# Shaping a minibinder against a head-closure protein

The target is a head-closure protein, shown with this sequence: MTGFIDFASDFADMMIKHKGLRYCASTKDADGRSIPSASREFTFKGTHPQPAGQNDLRMLAEGSTPSSAIVIHSVQKLNITDNGKKGDVVIWDCEKYIVVQSNRRTGHHRNLLRKVQAGE

The starting minibinder is: SVEKLVNDAVDKAFEGAKINPKEEKKYKKRIKRHVKQYAKQDPEVIDFLAKKIIEYKKEWEKPGFSLNQFPKGFLMNLPDIVKEFEKEKSQ

The predicted pose of the binder on its target:
Amino acid sequence: MTGFIDFASDFADMMIKHKGLRYCASTKDADGRSIPSASREFTFKGTHPQPAGQNDLRMLAEGSTPSSAIVIHSVQKLNITDNGKKGDVVIWDCEKYIVVQSNRRTGHHRNLLRKVQAGE
Amino acid sequence: SVEKLVNDAVDKAFEGAKINPKEEKKYKKRIKRHVKQYAKQDPEVIDFLAKKIIEYKKEWEKPGFSLNQFPKGFLMNLPDIVKEFEKEKSQ
Repeated sequence: MTGFIDFASDFADMMIKHKGLRYCASTKDADGRSIPSASREFTFKGTHPQPAGQNDLRMLAEGSTPSSAIVIHSVQKLNITDNGKKGDVVIWDCEKYIVVQSNRRTGHHRNLLRKVQAGE
Repeated sequence: SVEKLVNDAVDKAFEGAKINPKEEKKYKKRIKRHVKQYAKQDPEVIDFLAKKIIEYKKEWEKPGFSLNQFPKGFLMNLPDIVKEFEKEKSQ
């Protein structure tokens, strides 16, 4: 089944401003211990957060058991956690959500995020 | 007609939801437009998408989410939901 006609007009009026944290690569001290990465605040345009679907939750269950998950469609590409580099964190409703999956779509990115747990 | 079937199925799937009327009308119209395009390719998608509207709506009733945002959210996910239909049909 062929995809949608152009979302451009629908997409623009669904965007809100989001705040996130982007991390530098981790470094090590003289003893080989990881030094906590510095972060920088950034803003991006994305949809209002929505609940994760059943297929999204299945992806998380295979890796870990997070407390809750959300989906945000973004204009800008968001970084996922990869090779020890912490992915982008989105701040929403006084909570922190880390990007665990980011899939390219036509003209935007579909991002799956999980709530950051205590001690992360 | 396919148009009538889509309009009726989408309208029925949205019944009973407490959604801001202007938001619902605006985005439900857009959902119908896209569903009609898919239905021209395969009319069986109509009932599948109507059931998915009902299913997704329940997730937006959970704490921390707003039904007023549901029509936009469904519209944004529609291409991925149609891929679910295609996967189920090929099994």

All structures and outcomes here are computed, not measured, so every verdict on binding is a prediction from a modeled interface.

## Helix 2 and the target's Pro51 loop

Round 1 makes three mutations in the binder: p.His34Tyr in helix 2, p.Gln41Asn in the following loop and p.Glu59Leu in helix 3. His34 lies against the target's Phe4 and hydrogen-bonds to its Asp10, Gln41 touches its Met1 and Thr2, and Glu59 rests on its Pro51. Against the target, the trio makes for a better predicted binder, which becomes the reference. Tyr34 keeps the Asp10 bond and packs against target Phe7, Leu59 stays on Pro51, and Asn41 has no lasting contact. Binder Lys62 also gains a hydrogen bond to the backbone of target Ala52. Better nonpolar packing is a plausible cause, though no single mutation can take the credit.

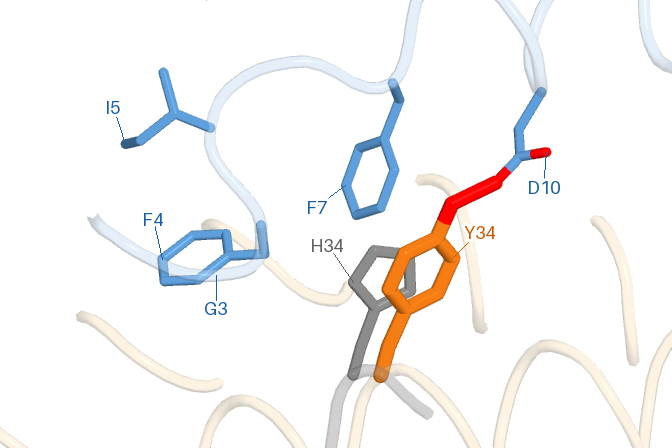
The binder's p.His34Tyr is shown near target Phe4, Phe7 and Asp10, with the old side chain gray, the new one orange and target residues blue. The close-ups each come from a single predicted structure, whose polar contacts are dashed; the description keeps to bonds found in a majority of the models.

Round 2 combines p.Gly64Tyr and p.Phe65Asn, in the loop after helix 3, with p.Asp80Tyr in helix 4. Gly64 grazes target Trp92, Phe65 nestles among Gln50, Pro51, Ile70 and Trp92, and Asp80 forms a salt bridge with Arg105. For this binder, the set greatly hinders predicted binding. Asn65 retains only Pro51, and Tyr80 lies against Arg105 without a complementary charge. Tyr64 finds target Pro51, Pro66 and Ser67, but apparently cannot make up for the lost aromatic packing and ion pair.

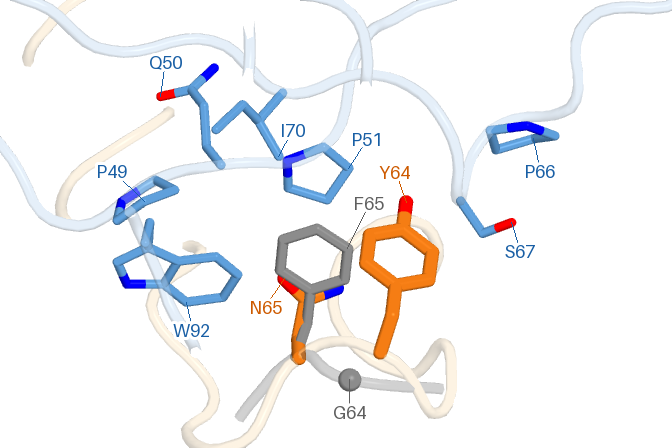
Mutations p.Phe65Asn and p.Gly64Tyr appear with target Gln50, Pro51, Pro66, Ser67, Ile70 and Trp92.

Round 3 tries p.Arg33Lys, p.Tyr34Glu and p.Trp60Gln. Arg33 and Tyr34 both engage target Asp10, while Trp60, in helix 3, covers target Gln50 and Pro51. The mutations render the binder far less potent at binding the target in the model. Lys33 and Gln60 hold nothing steadily, Glu34 only brushes the target, and the binder shifts position. Placing a carboxylate near Asp10 while removing two rings probably loosens both patches.

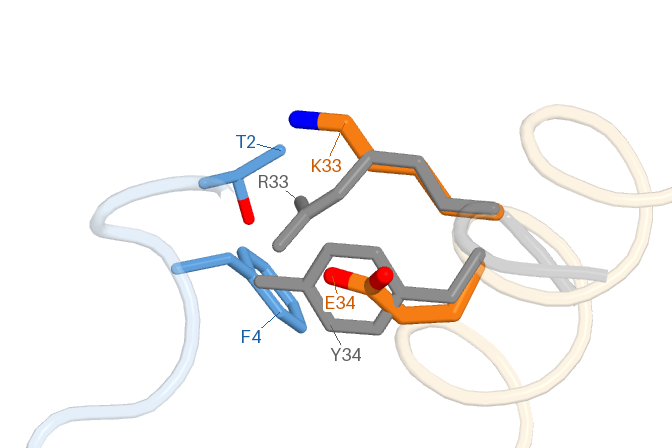
Mutations p.Tyr34Glu and p.Arg33Lys appear with target Thr2 and Phe4, the old binder overlaid on the new pose.

## Helices 3 and 4 and their neighbors

Round 4 alters helix 4 with p.Gly73Leu, p.Pro79Val and p.Asp80Glu. Gly73 just reaches target Gln50, Pro79 sits on Phe4 and Phe7, and Asp80 pairs with Arg105. These changes leave the design a much weaker predicted binder. Leu73 presses against target Thr47, His48 and Gln50, Val79 loses Phe4, and Glu80 keeps the salt bridge. Added contact need not mean better fit: glycine may be what lets this helix approach the target's loop closely.

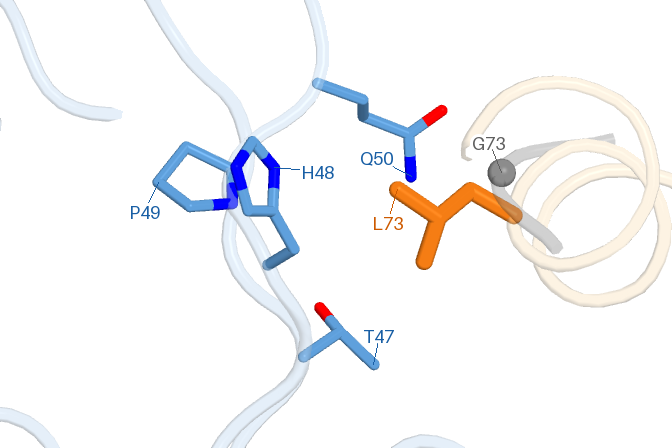
Mutation p.Gly73Leu appears with target Thr47, His48, Pro49 and Gln50.

Round 5 moves to helix 3 with p.Glu55Val, p.Leu59Arg and p.Trp60Asp. Glu55 has no regular partner, Leu59 touches target Pro51, and Trp60 touches both Gln50 and Pro51. The combination makes for a far worse binder in the prediction. Val55 remains unengaged, and Arg59 and Asp60 scarcely reach Pro51. A proline ring offers a nonpolar face, which charged groups are probably ill suited to cover.

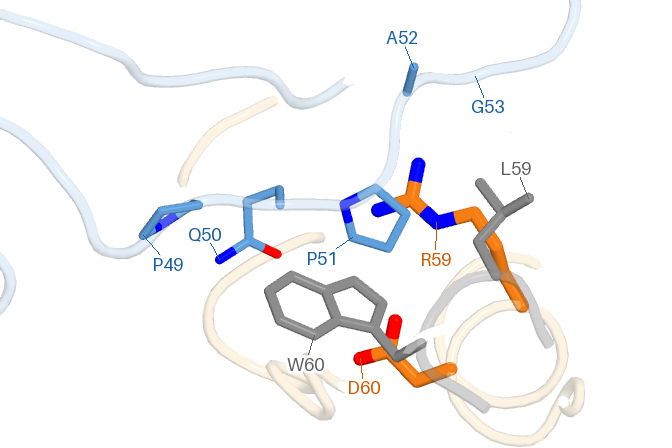
Mutations p.Leu59Arg and p.Trp60Asp appear with target Gln50, Pro51 and Ala52.

Round 6 introduces p.Lys26Arg, p.Tyr27Met and p.Leu59Asn. In helix 2, Lys26 pairs with target Asp13, and Tyr27 hydrogen-bonds to Asp13 while leaning on Met14; Leu59 rests on Pro51. Together they are expected to hinder binding. Arg26 preserves the salt bridge and Asn59 still meets Pro51, but Met27 loses the hydrogen bond and most of its packing. Either that loss or the more polar cover on Pro51 could be responsible.

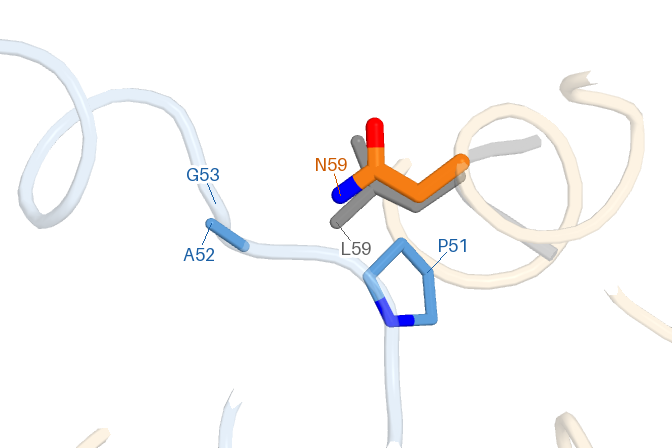
Mutation p.Leu59Asn appears with target Pro51, Ala52 and Gly53.

Round 7 brings p.Arg30Thr, p.Phe65Tyr and p.Asp80Gln. Arg30, in helix 2, bridges target Asp10 and Asp13, Phe65 reaches from the Pro51 loop to Ile70 and Trp92, and Asp80 pairs with Arg105. The set renders the binder less potent in modeled binding. Thr30 loses both acids, and Gln80 offers Arg105 only a neutral hydrogen bond. Tyr65 gives up Ile70 and Trp92, hinting that even an added hydroxyl fits poorly there.

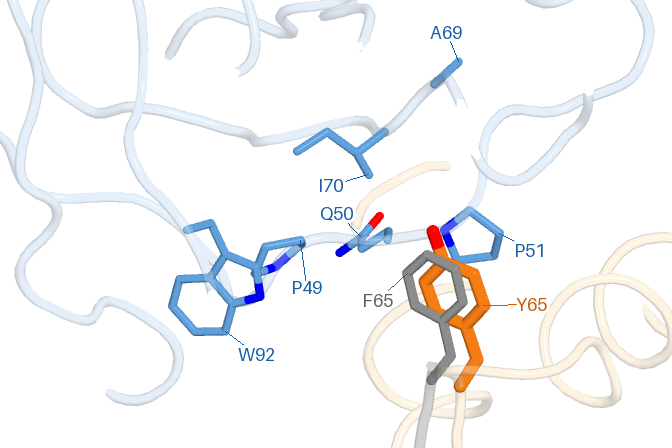
Mutation p.Phe65Tyr appears with target Gln50, Pro51, Ile70 and Trp92.

Round 8 tests p.Tyr38His in helix 2 with p.Lys72Gln and p.Asn77Tyr in helix 4. Tyr38 contacts target Phe4, Lys72 lies along Met14, and Asn77 hydrogen-bonds to Gln50 and Arg110. The mutations leave a much weaker binder, as computed. His38 and Gln72 keep their partners, whereas Tyr77 abandons Arg110, packing on Gln50 and bonding to the Pro51 backbone. A bulky ring likely disrupts a site suited to a short polar group.

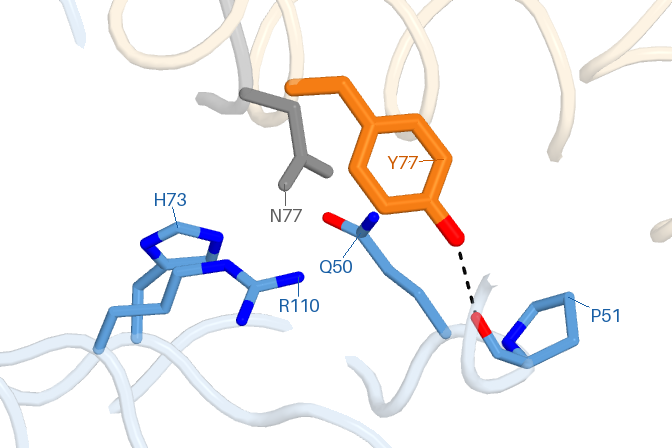
Mutation p.Asn77Tyr appears with target Gln50, Pro51, His73 and Arg110.

Round 9 applies p.Phe65Val, p.Met76Ser and p.Asp80Leu. Phe65 and Asp80 hold the contacts described above, and Met76, in helix 4, sits among target Phe11, Met14, Thr47, His73 and His108. Against the target, this makes for a far worse predicted binder. The binder docks differently: Val65 meets target Pro51 and Pro66, Ser76 bonds to the Met14 and His48 backbones, and Leu80 moves to His73 and His108. Shrinking two hydrophobic side chains and removing a charge probably leaves too little to hold the original placement.

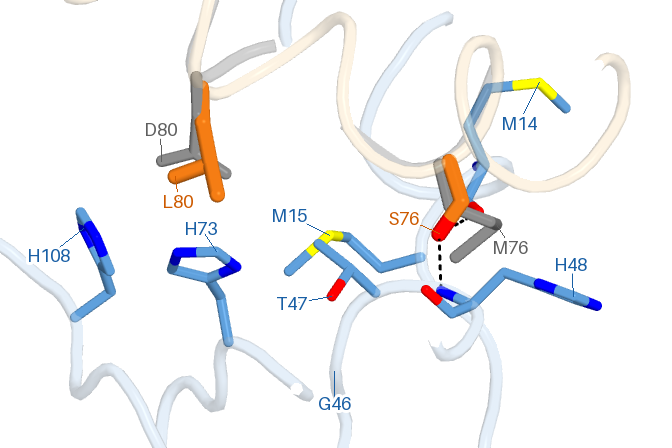
Mutations p.Met76Ser and p.Asp80Leu appear with target Met14, Thr47, His48, His73 and His108, the old binder overlaid on the new pose.

## Around the target's Asp10 and Asp13

Round 10 makes p.Lys26Arg, p.Gln37Asp and p.Lys72Arg. Lys26 pairs with target Asp13, Gln37 in helix 2 skims Gly3, and Lys72 lies on Met14. For this binder, the changes hinder predicted binding. Both arginines keep the lysines' partners, and Asp37 makes no stable contact. Elsewhere, binder Pro79 leaves target Phe7 and binder Lys83 nears the like-charged Arg105, but the contacts give no clear cause.

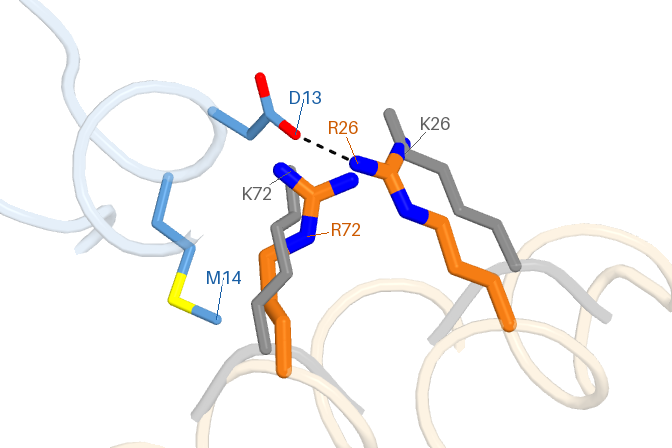
Mutations p.Lys72Arg and p.Lys26Arg appear with target Asp13 and Met14.

Round 11 joins p.Tyr34Lys, p.Leu59Phe and p.Asn77Ala. Tyr34 touches target Phe7 and Asp10, Leu59 touches Pro51, and Asn77 links Gln50 with Arg110. In the prediction, they render the binder much less potent at binding the target. Lys34 gains a salt bridge to Asp10 and contacts with Ile5 and Asp6, and Phe59 stays on Pro51. Ala77, however, cannot make either side-chain hydrogen bond. That loss, perhaps with the missing ring at 34, seems to outweigh the new ion pair.

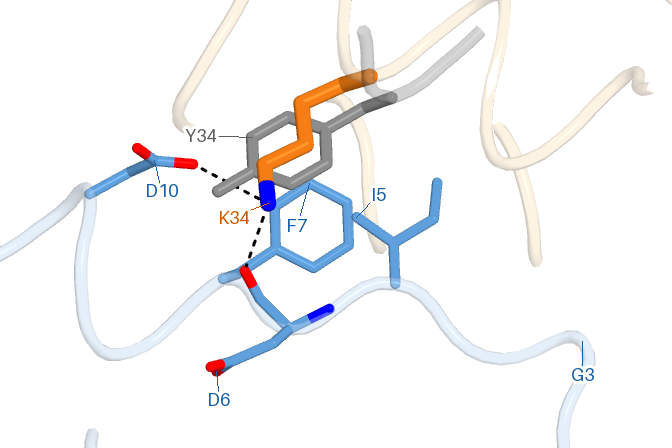
Mutation p.Tyr34Lys appears with target Ile5, Asp6, Phe7 and Asp10.

Round 12 restores two starting residues through p.Tyr34His and p.Leu59Glu, and adds p.Gln37Lys. The outgoing residues are Tyr34 on target Phe7 and Asp10, Leu59 on Pro51, and Gln37 at the edge of Gly3. The set leaves the design a far weaker modeled binder. His34 makes only glancing contacts, Lys37 has no steady partner, and Glu59 still meets Pro51. This suggests that Tyr34, Leu59 or both matter to the gain in round 1, although Lys37 clouds the comparison.

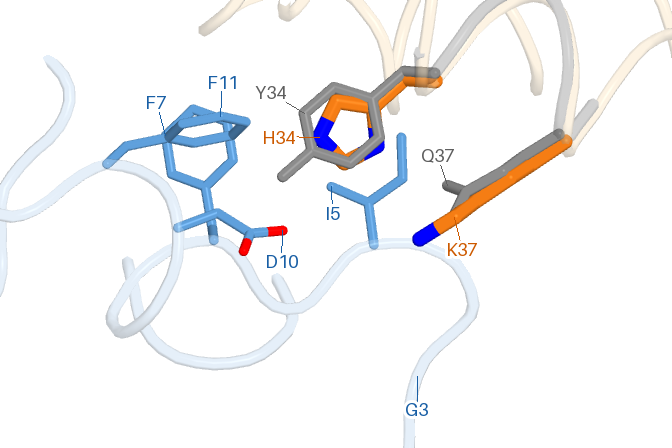
Mutations p.Tyr34His and p.Gln37Lys appear with target Gly3, Ile5, Phe7 and Asp10.

## The surroundings of the target's Gln50

Round 13 tries p.Arg30Lys, p.Trp60Phe and p.Gly73Asn. Arg30 bridges target Asp10 and Asp13, Trp60 covers Gln50 and Pro51, and Gly73 barely meets Gln50. These make for a much worse predicted binder. Lys30 only grazes the two acids, Phe60 keeps both of tryptophan's partners, and Asn73 pushes against Gln50. Weaker charge pairing could contribute, as could the crowding at 73 suspected in round 4.

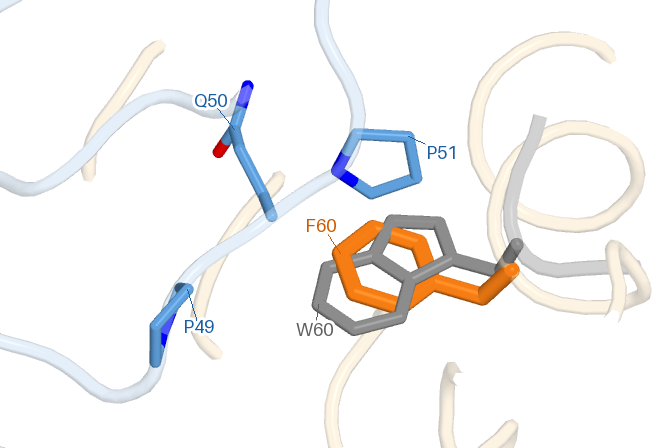
Mutation p.Trp60Phe appears with target Pro49, Gln50 and Pro51.

Round 14 shortens three side chains with p.Gln37Asn, p.Glu55Asp and p.Leu59Val. Gln37 skims target Gly3, Glu55 has no consistent partner, and Leu59 rests on Pro51. The set is predicted to be roughly binding-neutral, and the reference stands. Asn37 and Asp55 are unengaged, Val59 still covers Pro51, and binder Tyr56 gains a hydrogen bond to target Gln50. Conservative changes seem tolerable here, with a smaller aliphatic residue serving at 59.

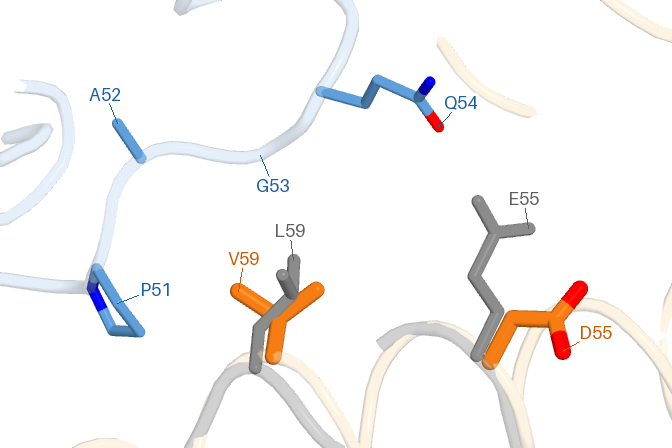
Mutations p.Leu59Val and p.Glu55Asp appear with target Pro51, Ala52, Gly53 and Gln54.

Round 15 repeats p.Arg30Lys and p.Trp60Phe, now with p.Asn77Asp. Arg30 again starts on target Asp10 and Asp13, Trp60 on Gln50 and Pro51, and Asn77 between Gln50 and Arg110. The mutations render the binder more potent in predicted binding, and it becomes the new reference. Lys30 pairs with Asp10 and Phe60 preserves the ring packing. Asp77 hydrogen-bonds to target Gln50 and His73 and forms a salt bridge with Arg110, plausibly because it adds a complementary charge while keeping asparagine's shape. This design differs from round 13 only at 73 and 77, so the gap between them comes from having Gly73, Asp77 or both.

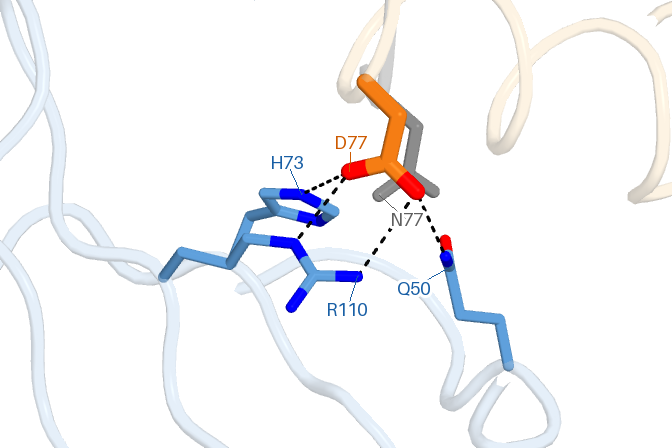
Mutation p.Asn77Asp appears with target Gln50, His73 and Arg110.

Round 16 adds p.Gln37Glu, p.Pro63Phe and p.Gly73Asn to that reference. Gln37 now packs against target Phe4, Pro63 in the binder's loop has no steady contact, and Gly73 grazes Gln50. The changes leave a weaker binder in the model. Glu37 loses Phe4, Phe63 reaches target Pro51 and Pro66, and Asn73 meets Gln50 and the His48 backbone. Every design with a side chain at 73 fares worse, which supports a need for glycine, although other mutations always accompany the change.

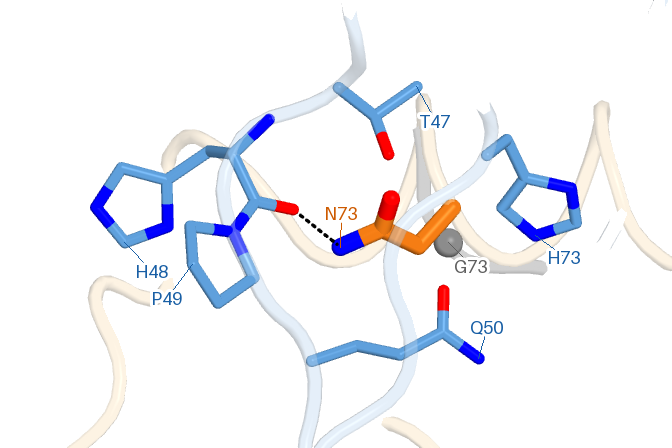
Mutation p.Gly73Asn appears with target Thr47, His48, Gln50 and His73.

## Aromatic packing and helix 2 charges

Round 17 replaces three rings through p.Tyr38Ala, p.Phe60Met and p.Phe65Gln. Tyr38 lies on target Ile5, Phe60 on Gln50 and Pro51, and Phe65 on Pro49, Gln50, Pro51, Ile70 and Trp92. The result is a far worse predicted binder. Met60 keeps its partners, but Ala38 and Gln65 disengage. Losing the broad hydrophobic contact at 65 is the likeliest cost, in line with rounds 2, 7 and 9.

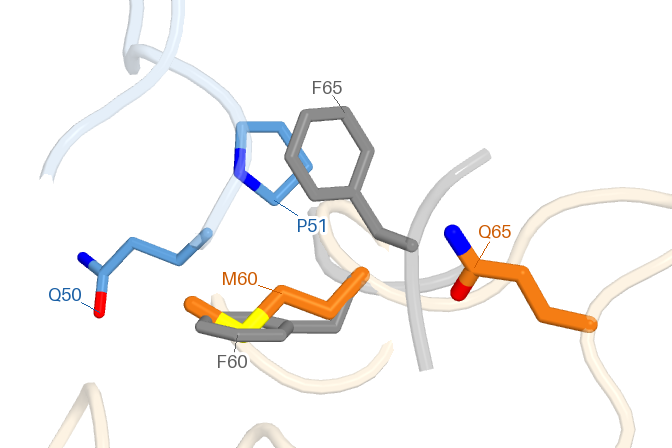
Mutations p.Phe65Gln and p.Phe60Met appear with target Gln50 and Pro51, the old binder overlaid on the new pose.

Round 18 makes p.Tyr34Phe, p.Leu59Phe and p.Glu84Asp. Tyr34 packs against target Ile5 and hydrogen-bonds to Asp10 and the Asp6 backbone. Leu59 covers Pro51 and Gly53, and Glu84 brushes Asn55. The set is computed to hinder binding. Phe34 still packs but loses both hydrogen bonds, and binder Lys30 loses its Asp10 salt bridge. Phe59 hardly reaches Pro51, while Asp84 changes little. The tyrosine hydroxyl probably helps organize this patch, though poorer packing at 59 may contribute.

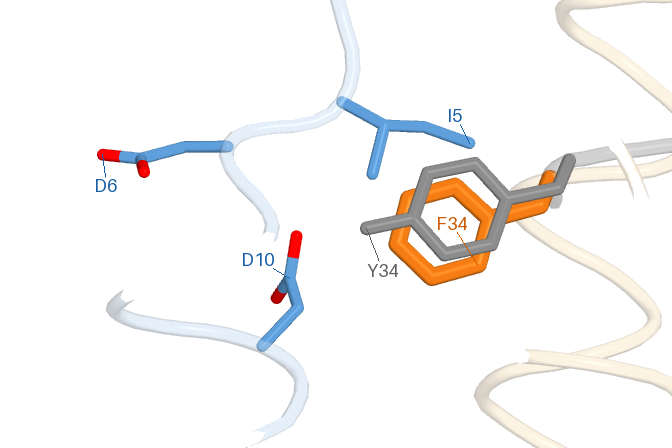
Mutation p.Tyr34Phe appears with target Ile5, Asp6 and Asp10.

Round 19 combines p.Lys26Ser, p.Lys30Glu and p.Tyr56Arg. The lysines pair with target Asp13 and Asp10 respectively, and Tyr56 in helix 3 skims Gln50. These mutations render the binder far less potent in predicted binding. Ser26 and Glu30 lose contact, binder Arg33 also lets go of Asp10, and Arg56 lands near target Arg110. Charge mismatch is the likely reason, with an acid facing the acidic patch and a base facing the basic one.

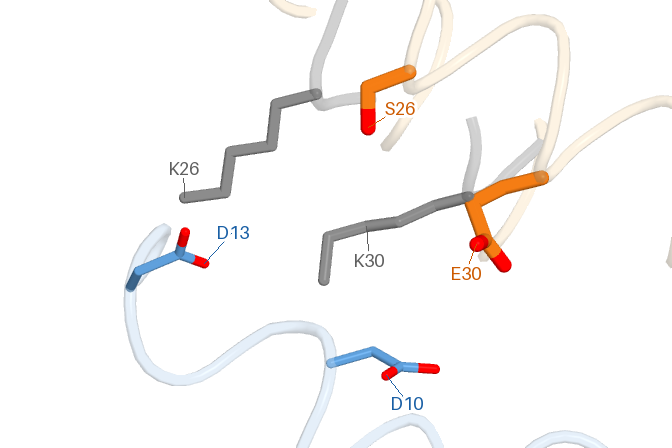
Mutations p.Lys30Glu and p.Lys26Ser appear with target Asp10 and Asp13.

## The whole interface

The best design is the round 15 reference, carrying p.Arg30Lys, p.His34Tyr, p.Gln41Asn, p.Glu59Leu, p.Trp60Phe and p.Asn77Asp. It is predicted to bind far better than the starting design, and its modeled interface is a confident one.

Its sequence is: SVEKLVNDAVDKAFEGAKINPKEEKKYKKKIKRYVKQYAKNDPEVIDFLAKKIIEYKKLFEKPGFSLNQFPKGFLMDLPDIVKEFEKEKSQ

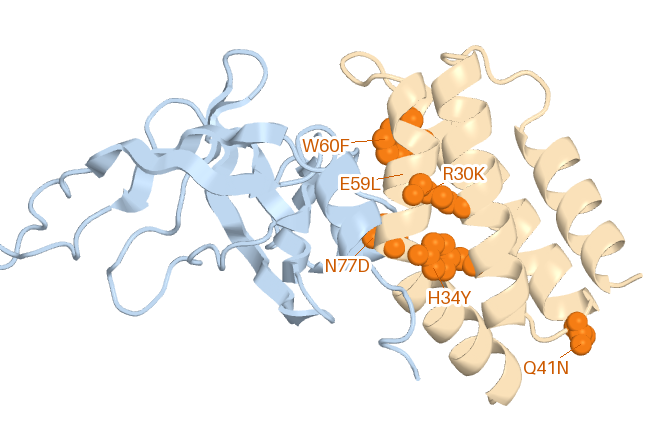
The final complex shows the target in pale blue and the binder in pale orange, with side chains that differ from the start as orange spheres.

Because the mutations come in groups, the preferences at single positions remain inferences. The predictions favor positive residues at binder positions 26, 30 and 33, facing target Asp10 and Asp13, with Tyr34 supplying both packing and hydrogen bonds. On the other side, they favor aspartates at 77 and 80, facing target Arg110 and Arg105.

For packing, they favor an aliphatic residue at 59 and an aromatic one at 60 over target Pro51, Phe65 reaching toward Ile70 and Trp92, and Met76 in the hollow around Phe11 and Met14. They disfavor acids facing the target's acidic patch, bases near its arginines, any of the tested replacements for Phe65, and side chains at 73, where glycine appears to let the binder sit close to the target's loop.